Engineer: Which two proteins are we discussing?

Analyst: The target is a papain-like C1A peptidase domain protein from a Verrucomicrobiota bacterium, possibly one domain of a longer chain. The binder is a nanobody of 116 residues. Both are numbered sequentially along the chains shown, so the binder's numbers don't follow an antibody scheme.

Target sequence: MSPHVGEIDGDPMTQTQVHALGPILNQQKTQSCVGHGWTLFVTSAPQLTSPGPDPYRIYHEAQELDDIAGEEPIYFGTTVRAGAKAMLQDGWITGDYVWAEDARVLWKYVLTRGPVVLGSDWFEGMNRVDNNGFVALSGARVGGHCYLCYGVSASDRAFLCANSWGKTWGDGGIFLFRFDDVRTLFWRQQMVACSAVESG
Starting binder sequence: QVQLQESGGGLVQAGGSLRLSCAASGNSLEYLDTGWYRQAPGKEREFVAGILDDKLDYADSVKGRFTISRDNAKNTVYLQMNSLKPEDTAVYYCAALDEYISKWYWGQGTQVTVSS

Computed backbone of the complex, before any changes:
Amino acid sequence: MSPHVGEIDGDPMTQTQVHALGPILNQQKTQSCVGHGWTLFVTSAPQLTSPGPDPYRIYHEAQELDDIAGEEPIYFGTTVRAGAKAMLQDGWITGDYVWAEDARVLWKYVLTRGPVVLGSDWFEGMNRVDNNGFVALSGARVGGHCYLCYGVSASDRAFLCANSWGKTWGDGGIFLFRFDDVRTLFWRQQMVACSAVESG
Amino acid sequence: QVQLQESGGGLVQAGGSLRLSCAASGNSLEYLDTGWYRQAPGKEREFVAGILDDKLDYADSVKGRFTISRDNAKNTVYLQMNSLKPEDTAVYYCAALDEYISKWYWGQGTQVTVSS
Repeated sequence: MSPHVGEIDGDPMTQTQVHALGPILNQQKTQSCVGHGWTLFVTSAPQLTSPGPDPYRIYHEAQELDDIAGEEPIYFGTTVRAGAKAMLQDGWITGDYVWAEDARVLWKYVLTRGPVVLGSDWFEGMNRVDNNGFVALSGARVGGHCYLCYGVSASDRAFLCANSWGKTWGDGGIFLFRFDDVRTLFWRQQMVACSAVESG
Repeated sequence: QVQLQESGGGLVQAGGSLRLSCAASGNSLEYLDTGWYRQAPGKEREFVAGILDDKLDYADSVKGRFTISRDNAKNTVYLQMNSLKPEDTAVYYCAALDEYISKWYWGQGTQVTVSS
């Protein structure tokens, strides 16, 4: 991801960027977060694809492409990598997909380029937002989840993220994710961050 | 640019202790995120402990038994390993991240073997 970061004057952590977000999605009772995360990626700025793909089709194609044996009804969920492969295979993204090495590269990329699909361990404290719109990296691990980082806020020192649980969850379907919590997840190897870049 | 050299590995009986050291050259560890990872035979490399802006963090499997620290005067990060178990047997790697340029540095590793 680092070679694709744009020009930055001064400290990137003092700068804010918010990319225009596509329509908030709702995966309902399914395990299709990867399909929804990648769909929101292409419907958001800068790509602004309209209409986007069917997120459930992307999810099922990702299950066929992942390294995990089986698919529904035998295996539930998939990986961010498999979602990227499905999006590339179907032509919703072009070029290649790239990974953030750490939270600072993620911040710089979102600041200068565009949104990033996040996949992470999910903890009890992340199931709701507080009065200021933040999730908390606290409590027991409850599973894995996929969502979109579409902005960075210097004043909050946080990533702006969109979930796929509808507009009534969180703060209108979005949440703030503290920089230090994201940094902790990277160091614990409990987060992956993927974006798509156009071929040279 | 930054070079990391681990030392202090070896053979120890279960319940014993070891102290790993990672000496750095080329830049001060004070300005880097630093930590320890390990890799057992046939397993993926896993996080052990880290110092991120002076905040200490530990994997659940080592919490309460291992302590990470940094001595800025010696430009060295340490891993004190107590109450060692056979499952702690691995090659231990020192790692540093220069967040400013997004560059990871890795040591060559030191073997820790815990016999039952």

Engineer: Where does the binder sit, and how do we know?

Analyst: No affinity was measured; the complexes and the effects on binding alike are computed by a structure prediction model. In its picture, the binder covers a helical patch of the target centred on W187, with R183 and R188 close by, R104 and V105 to one side, and the loop residues E101, D102 and Q189 at the edge. So the site offers a large aromatic surface, several positive charges and a small acidic corner.

In the starting binder, D33 in CDR1, D53 in CDR2 and E99 in CDR3 form salt bridges with the target's R183, and D57 in CDR2 forms one with R188. L52, L97, W104 and the framework residues Y37 and F47 pack against W187.

Engineer: Trial 1 takes W104, in CDR3, to phenylalanine. If W104->F were made, would binding to the target suffer?

Analyst: Yes, the prediction is that it would suffer, so W104 stays. In the working design, W104 lies against the target's W187. Phenylalanine is also aromatic but smaller, and probably covers less of that surface. The model doesn't place F104 reliably, so its own contacts can't be read.

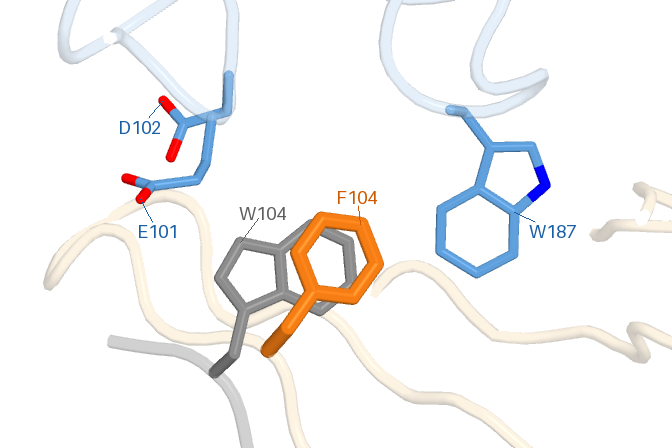
W104->F, with the old side chain in gray, the new one in orange, and target residues E101, D102 and W187 in blue. Throughout, dashed lines are the polar contacts of just the one model drawn; the text goes by what most predictions agree on, which may be fewer bonds.

Engineer: Trial 2 pairs two CDR2 mutations, L52->M and K55->T. Is the variant a weaker or stronger partner for the target?

Analyst: Apparently neither: predicted binding is about the same, and the working design is unchanged. L52 packs on the target's W187, while K55 has no lasting contact with the target. Methionine is greasy and flexible like leucine, which may be why little changes. The new side chains aren't placed with confidence, and the pair can't show what either mutation does alone.

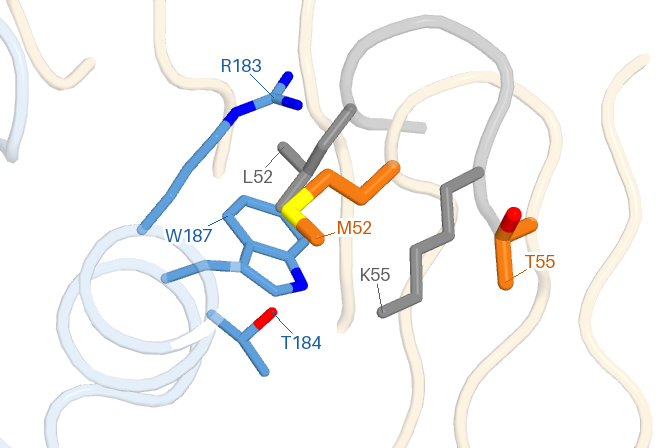
L52->M and K55->T, with target residues R183, T184 and W187.

Engineer: Trial 3 is D57->N, also in CDR2. Would it be possible for you to tell me how binding shifts, if at all?

Analyst: It shifts upward in the prediction, so N57 joins the working design. D57 formed a salt bridge with the target's R188; N57 gives up the charge but keeps a hydrogen bond to the same arginine. Nearby, the backbones of the binder's R45 and F47 now hydrogen-bond to the target's Q189. Those extra bonds may help, but the contacts don't settle why the neutral side chain does better here.

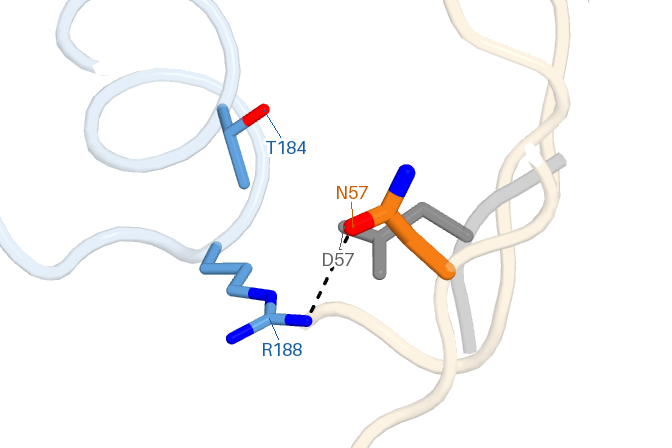
D57->N, with target residues T184 and R188.

Engineer: Trial 4 returns to position 52 with L52->Y. If it were made, would binding suffer?

Analyst: Yes, and badly, according to the model. The working design keeps L52 and its packing on the target's W187. Tyrosine is bulkier and carries a hydroxyl, so it may not fit beside the present neighbours, which include D33. That is only a guess, because Y52 has no dependable position in the model.

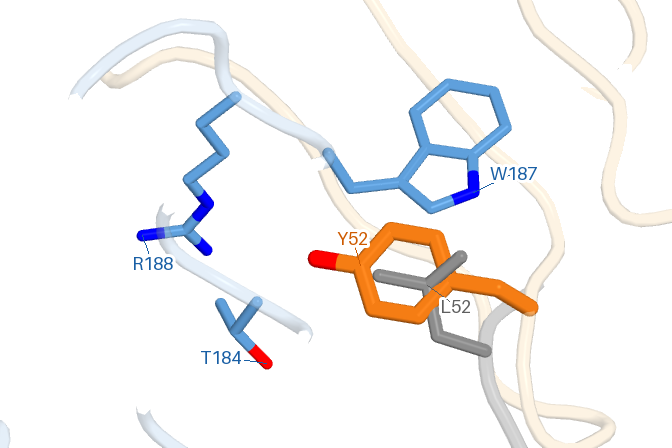
L52->Y, with target residues T184, W187 and R188.

Engineer: Trial 5 is G35->A in CDR1. Is this variant a weaker or stronger partner?

Analyst: Much weaker, it appears from the prediction, so G35 stays. This glycine only grazes the target's W187, so there is little direct contact to lose. Alanine adds one methyl group, and perhaps even that is too much in a tight spot. The contacts can't confirm it, since A35 is not placed reliably.

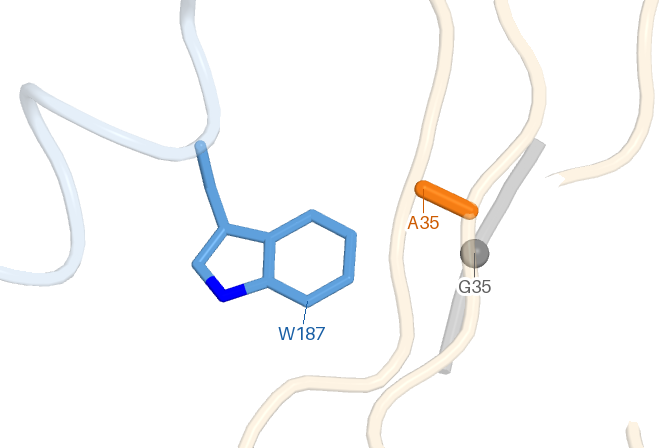
G35->A, with target residue W187.

Engineer: Trial 6 combines Y58->E in CDR2 with Y100->F in CDR3. How does binding shift, if at all?

Analyst: It doesn't shift appreciably in the prediction, and neither mutation is carried forward. Y58 had no lasting contact with the target; E58 makes a hydrogen bond to R188 through its backbone, while N57 loses its own bond to that arginine. At position 100, the ring still packs on the target's R104, but the backbone bond to K108 is gone. Gains and losses may roughly cancel, though the pair can't show each mutation's share.

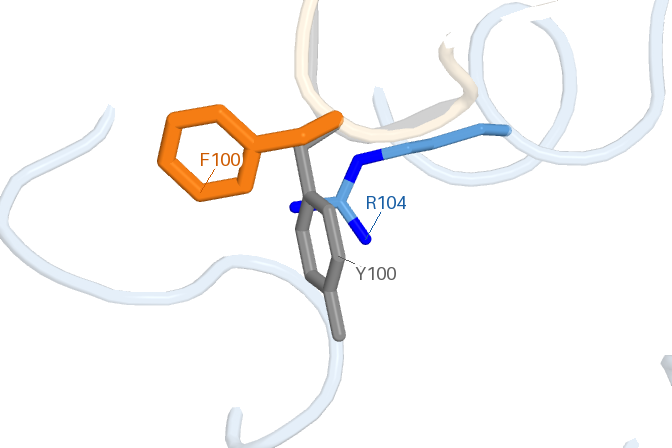
Y100->F, with target residue R104.

Engineer: Trial 7 joins D53->G in CDR2 to W104->F in CDR3. Would binding suffer?

Analyst: Yes, it would suffer heavily by the model's reckoning, and the working design stands. D53 forms a salt bridge with the target's R183, although it also sits near the like-charged D180. W104 packs on W187. Glycine has no side chain to pair with an arginine, and phenylalanine is a smaller ring than tryptophan. W104->F alone was already predicted to weaken binding, but how much D53->G adds is unknown. Neither new residue is placed with confidence.

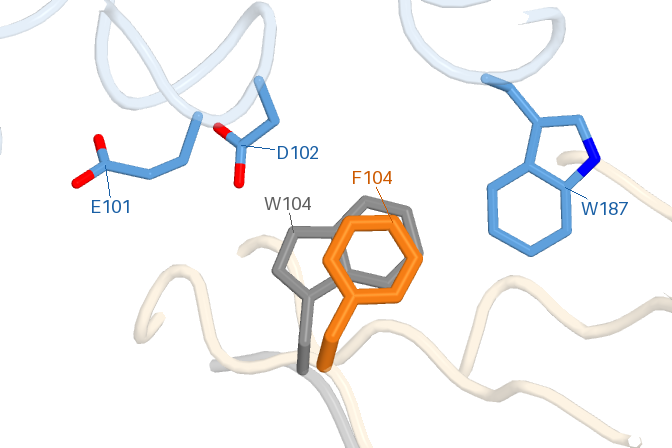
W104->F, with target residues E101, D102 and W187.

Engineer: Trial 8 is D33->Y in CDR1. Is the result a weaker or stronger partner?

Analyst: Stronger, it appears from the prediction, and Y33 enters the working design. D33 formed a salt bridge with the target's R183 and touched W187; Y33 drops the salt bridge and packs on W187. An aromatic ring probably suits that tryptophan better than a small acid does. The surroundings shift too: S102 gains a hydrogen bond to the target's D102, while Y37 and F47 lose their packing on W187, and R45 loses its backbone bond to Q189.

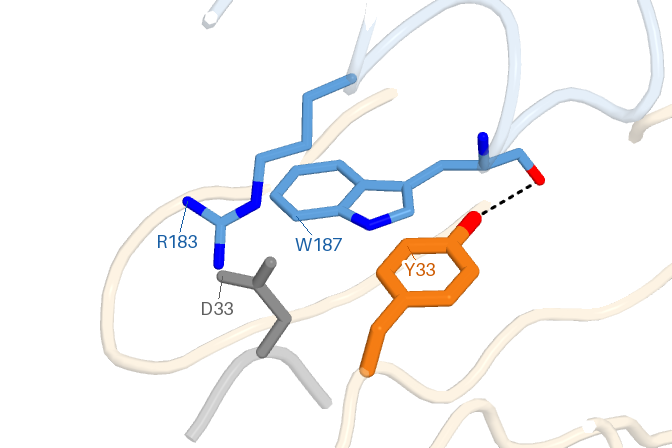
D33->Y, with target residues R183 and W187.

Engineer: Trial 9 tries L52->Y again, now beside Y33. How does binding shift, if at all?

Analyst: It shifts upward this time, the model predicts, so Y52 is carried forward. L52 only packed on the target's W187. Y52 packs on both W187 and R183 and hydrogen-bonds to R183, combining an aromatic ring with a polar group. The same mutation was predicted to be very harmful when residue 33 was aspartate. That residue is the only difference between the two backgrounds, so the value of Y52 depends on its neighbour.

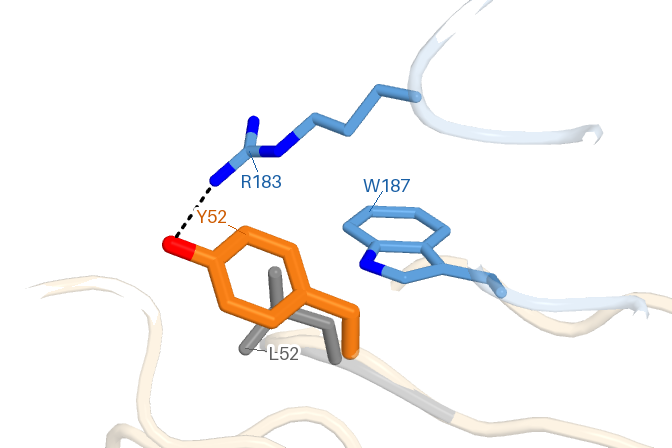
L52->Y, with target residues R183 and W187.

Engineer: Trial 10 swaps one aromatic for another, Y33->W. If it were made, would binding suffer?

Analyst: Yes, severely, in the prediction, and Y33 stays. Y33 packs on the target's W187 and its side chain hydrogen-bonds to the backbone there. W33 keeps the packing but not the hydrogen bond, and E99 loses its own bond to W187. Tryptophan's greater bulk may disturb this arrangement, so aromaticity alone isn't enough.

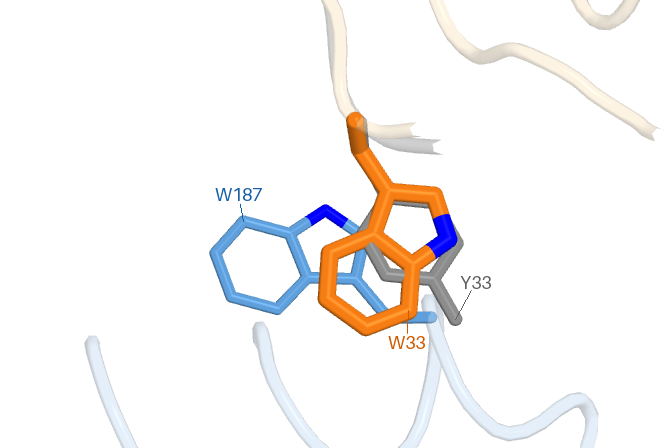
Y33->W, with target residue W187.

Engineer: Trial 11 puts a positive charge in CDR2, with Y52->R. Is that a weaker or stronger partner?

Analyst: Far weaker, it appears from the model, so Y52 stays. Y52 hydrogen-bonds to the target's R183 and packs on R183 and W187. R52 still reaches W187, but it now sits close to R183, and two positive charges repel. That repulsion is the likely reason.

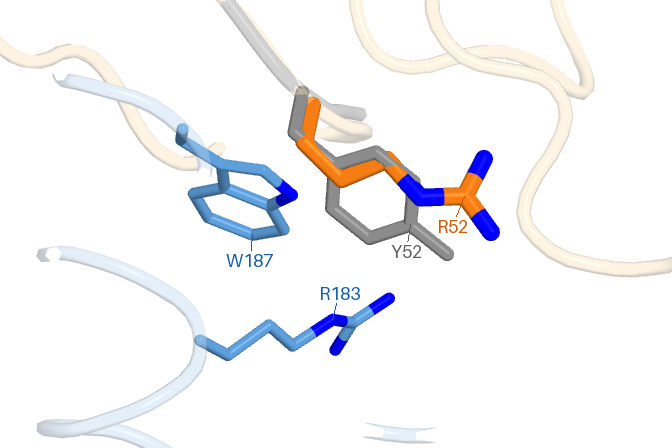
Y52->R, with target residues R183 and W187.

Engineer: Trial 12 pairs Y52->L with I101->N in CDR3. How does binding shift, if at all?

Analyst: It shifts sharply downward in the prediction, and neither mutation is kept. Y52 has the R183 hydrogen bond and the packing just described; I101 merely brushes the target's S2. Leucine can't form a side-chain hydrogen bond, which may account for part of the loss. The two were changed together, though, and neither new side chain is placed reliably.

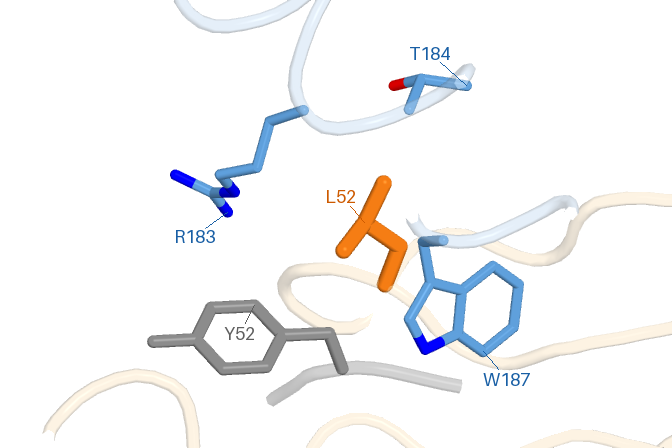
Y52->L, with target residues R183, T184 and W187.

Engineer: Trial 13 restores the old acid with Y33->D and adds D53->G. Would binding suffer?

Analyst: Yes, the model expects a large loss, and the working design is unchanged. Y33 both packs on the target's W187 and bonds to its backbone. D53 no longer has a lasting contact with the target. Losing the aromatic ring at 33 is the likelier cause, but the pair doesn't prove it, and neither replacement has a trustworthy position.

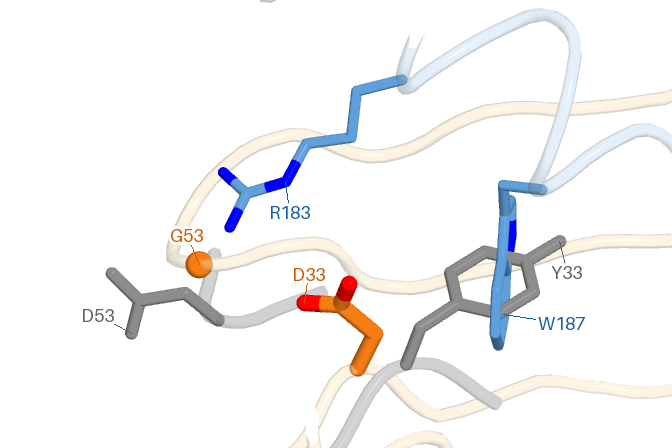
Y33->D and D53->G, with target residues R183 and W187.

Engineer: Trial 14 is a small change in CDR3, S102->T. Weaker or stronger?

Analyst: Much weaker, it appears from the prediction, so S102 stays. S102 hydrogen-bonds to the target's D102 and packs on V105. Threonine keeps a hydroxyl but adds a methyl group, which may crowd this spot. T102 isn't placed confidently, so the contacts can't show what goes wrong.

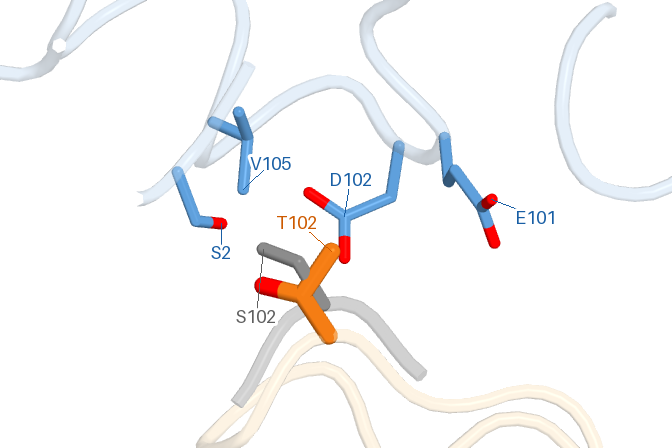
S102->T, with target residues S2, E101, D102 and V105.

Engineer: Trial 15 combines S28->T in CDR1 with N57->D, returning position 57 to its starting residue. How does binding shift, if at all?

Analyst: It shifts upward in the prediction, and both mutations are carried forward. N57's hydrogen bond to the target's R188 becomes a salt bridge from D57, a natural match of opposite charges. Residue 28 has no lasting contact with the target before or after. The gain can't be assigned to either mutation, and it sits beside the earlier gain from D57->N, in a different background.

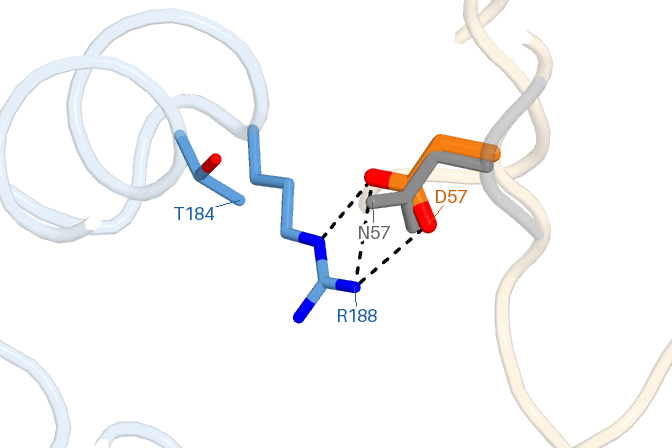
N57->D, with target residues T184 and R188.

Engineer: Where does the working design end up?

Analyst: With the trial 15 variant, which is the best overall and is predicted to bind far better than the start. It differs from the start by S28->T, D33->Y and L52->Y.

Final binder sequence: QVQLQESGGGLVQAGGSLRLSCAASGNTLEYLYTGWYRQAPGKEREFVAGIYDDKLDYADSVKGRFTISRDNAKNTVYLQMNSLKPEDTAVYYCAALDEYISKWYWGQGTQVTVSS

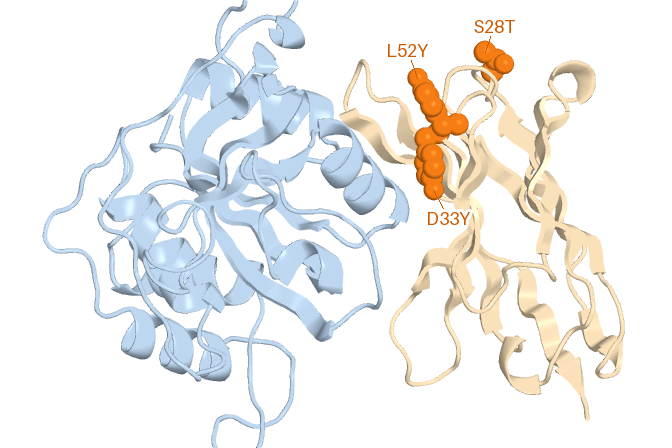
The whole final complex, with the target in pale blue, the binder in pale orange, and the side chains that differ from the start as orange spheres.

Engineer: So what does this target want from a binder?

Analyst: The predictions favor aromatic side chains around the target's W187, with polar groups to engage the arginines beside it. At position 33, tyrosine is favored over tryptophan, and probably over aspartate. At 52, tyrosine is favored only once 33 is also tyrosine; arginine there meets the like charge of R183. At 104, tryptophan is favored over phenylalanine.

Position 57 needs a polar partner for R188. Both aspartate and asparagine serve, and which is better seems to depend on the background. E99 keeps a salt bridge with R183, though it was never varied. Small residues suit the tight places: glycine at 35, and serine at 102, where it meets D102.

The things to avoid are positive charge facing R183, added bulk at 35 or 102, and judging a mutation apart from its neighbours. The role of D53 stays open, because it was only ever changed alongside another residue.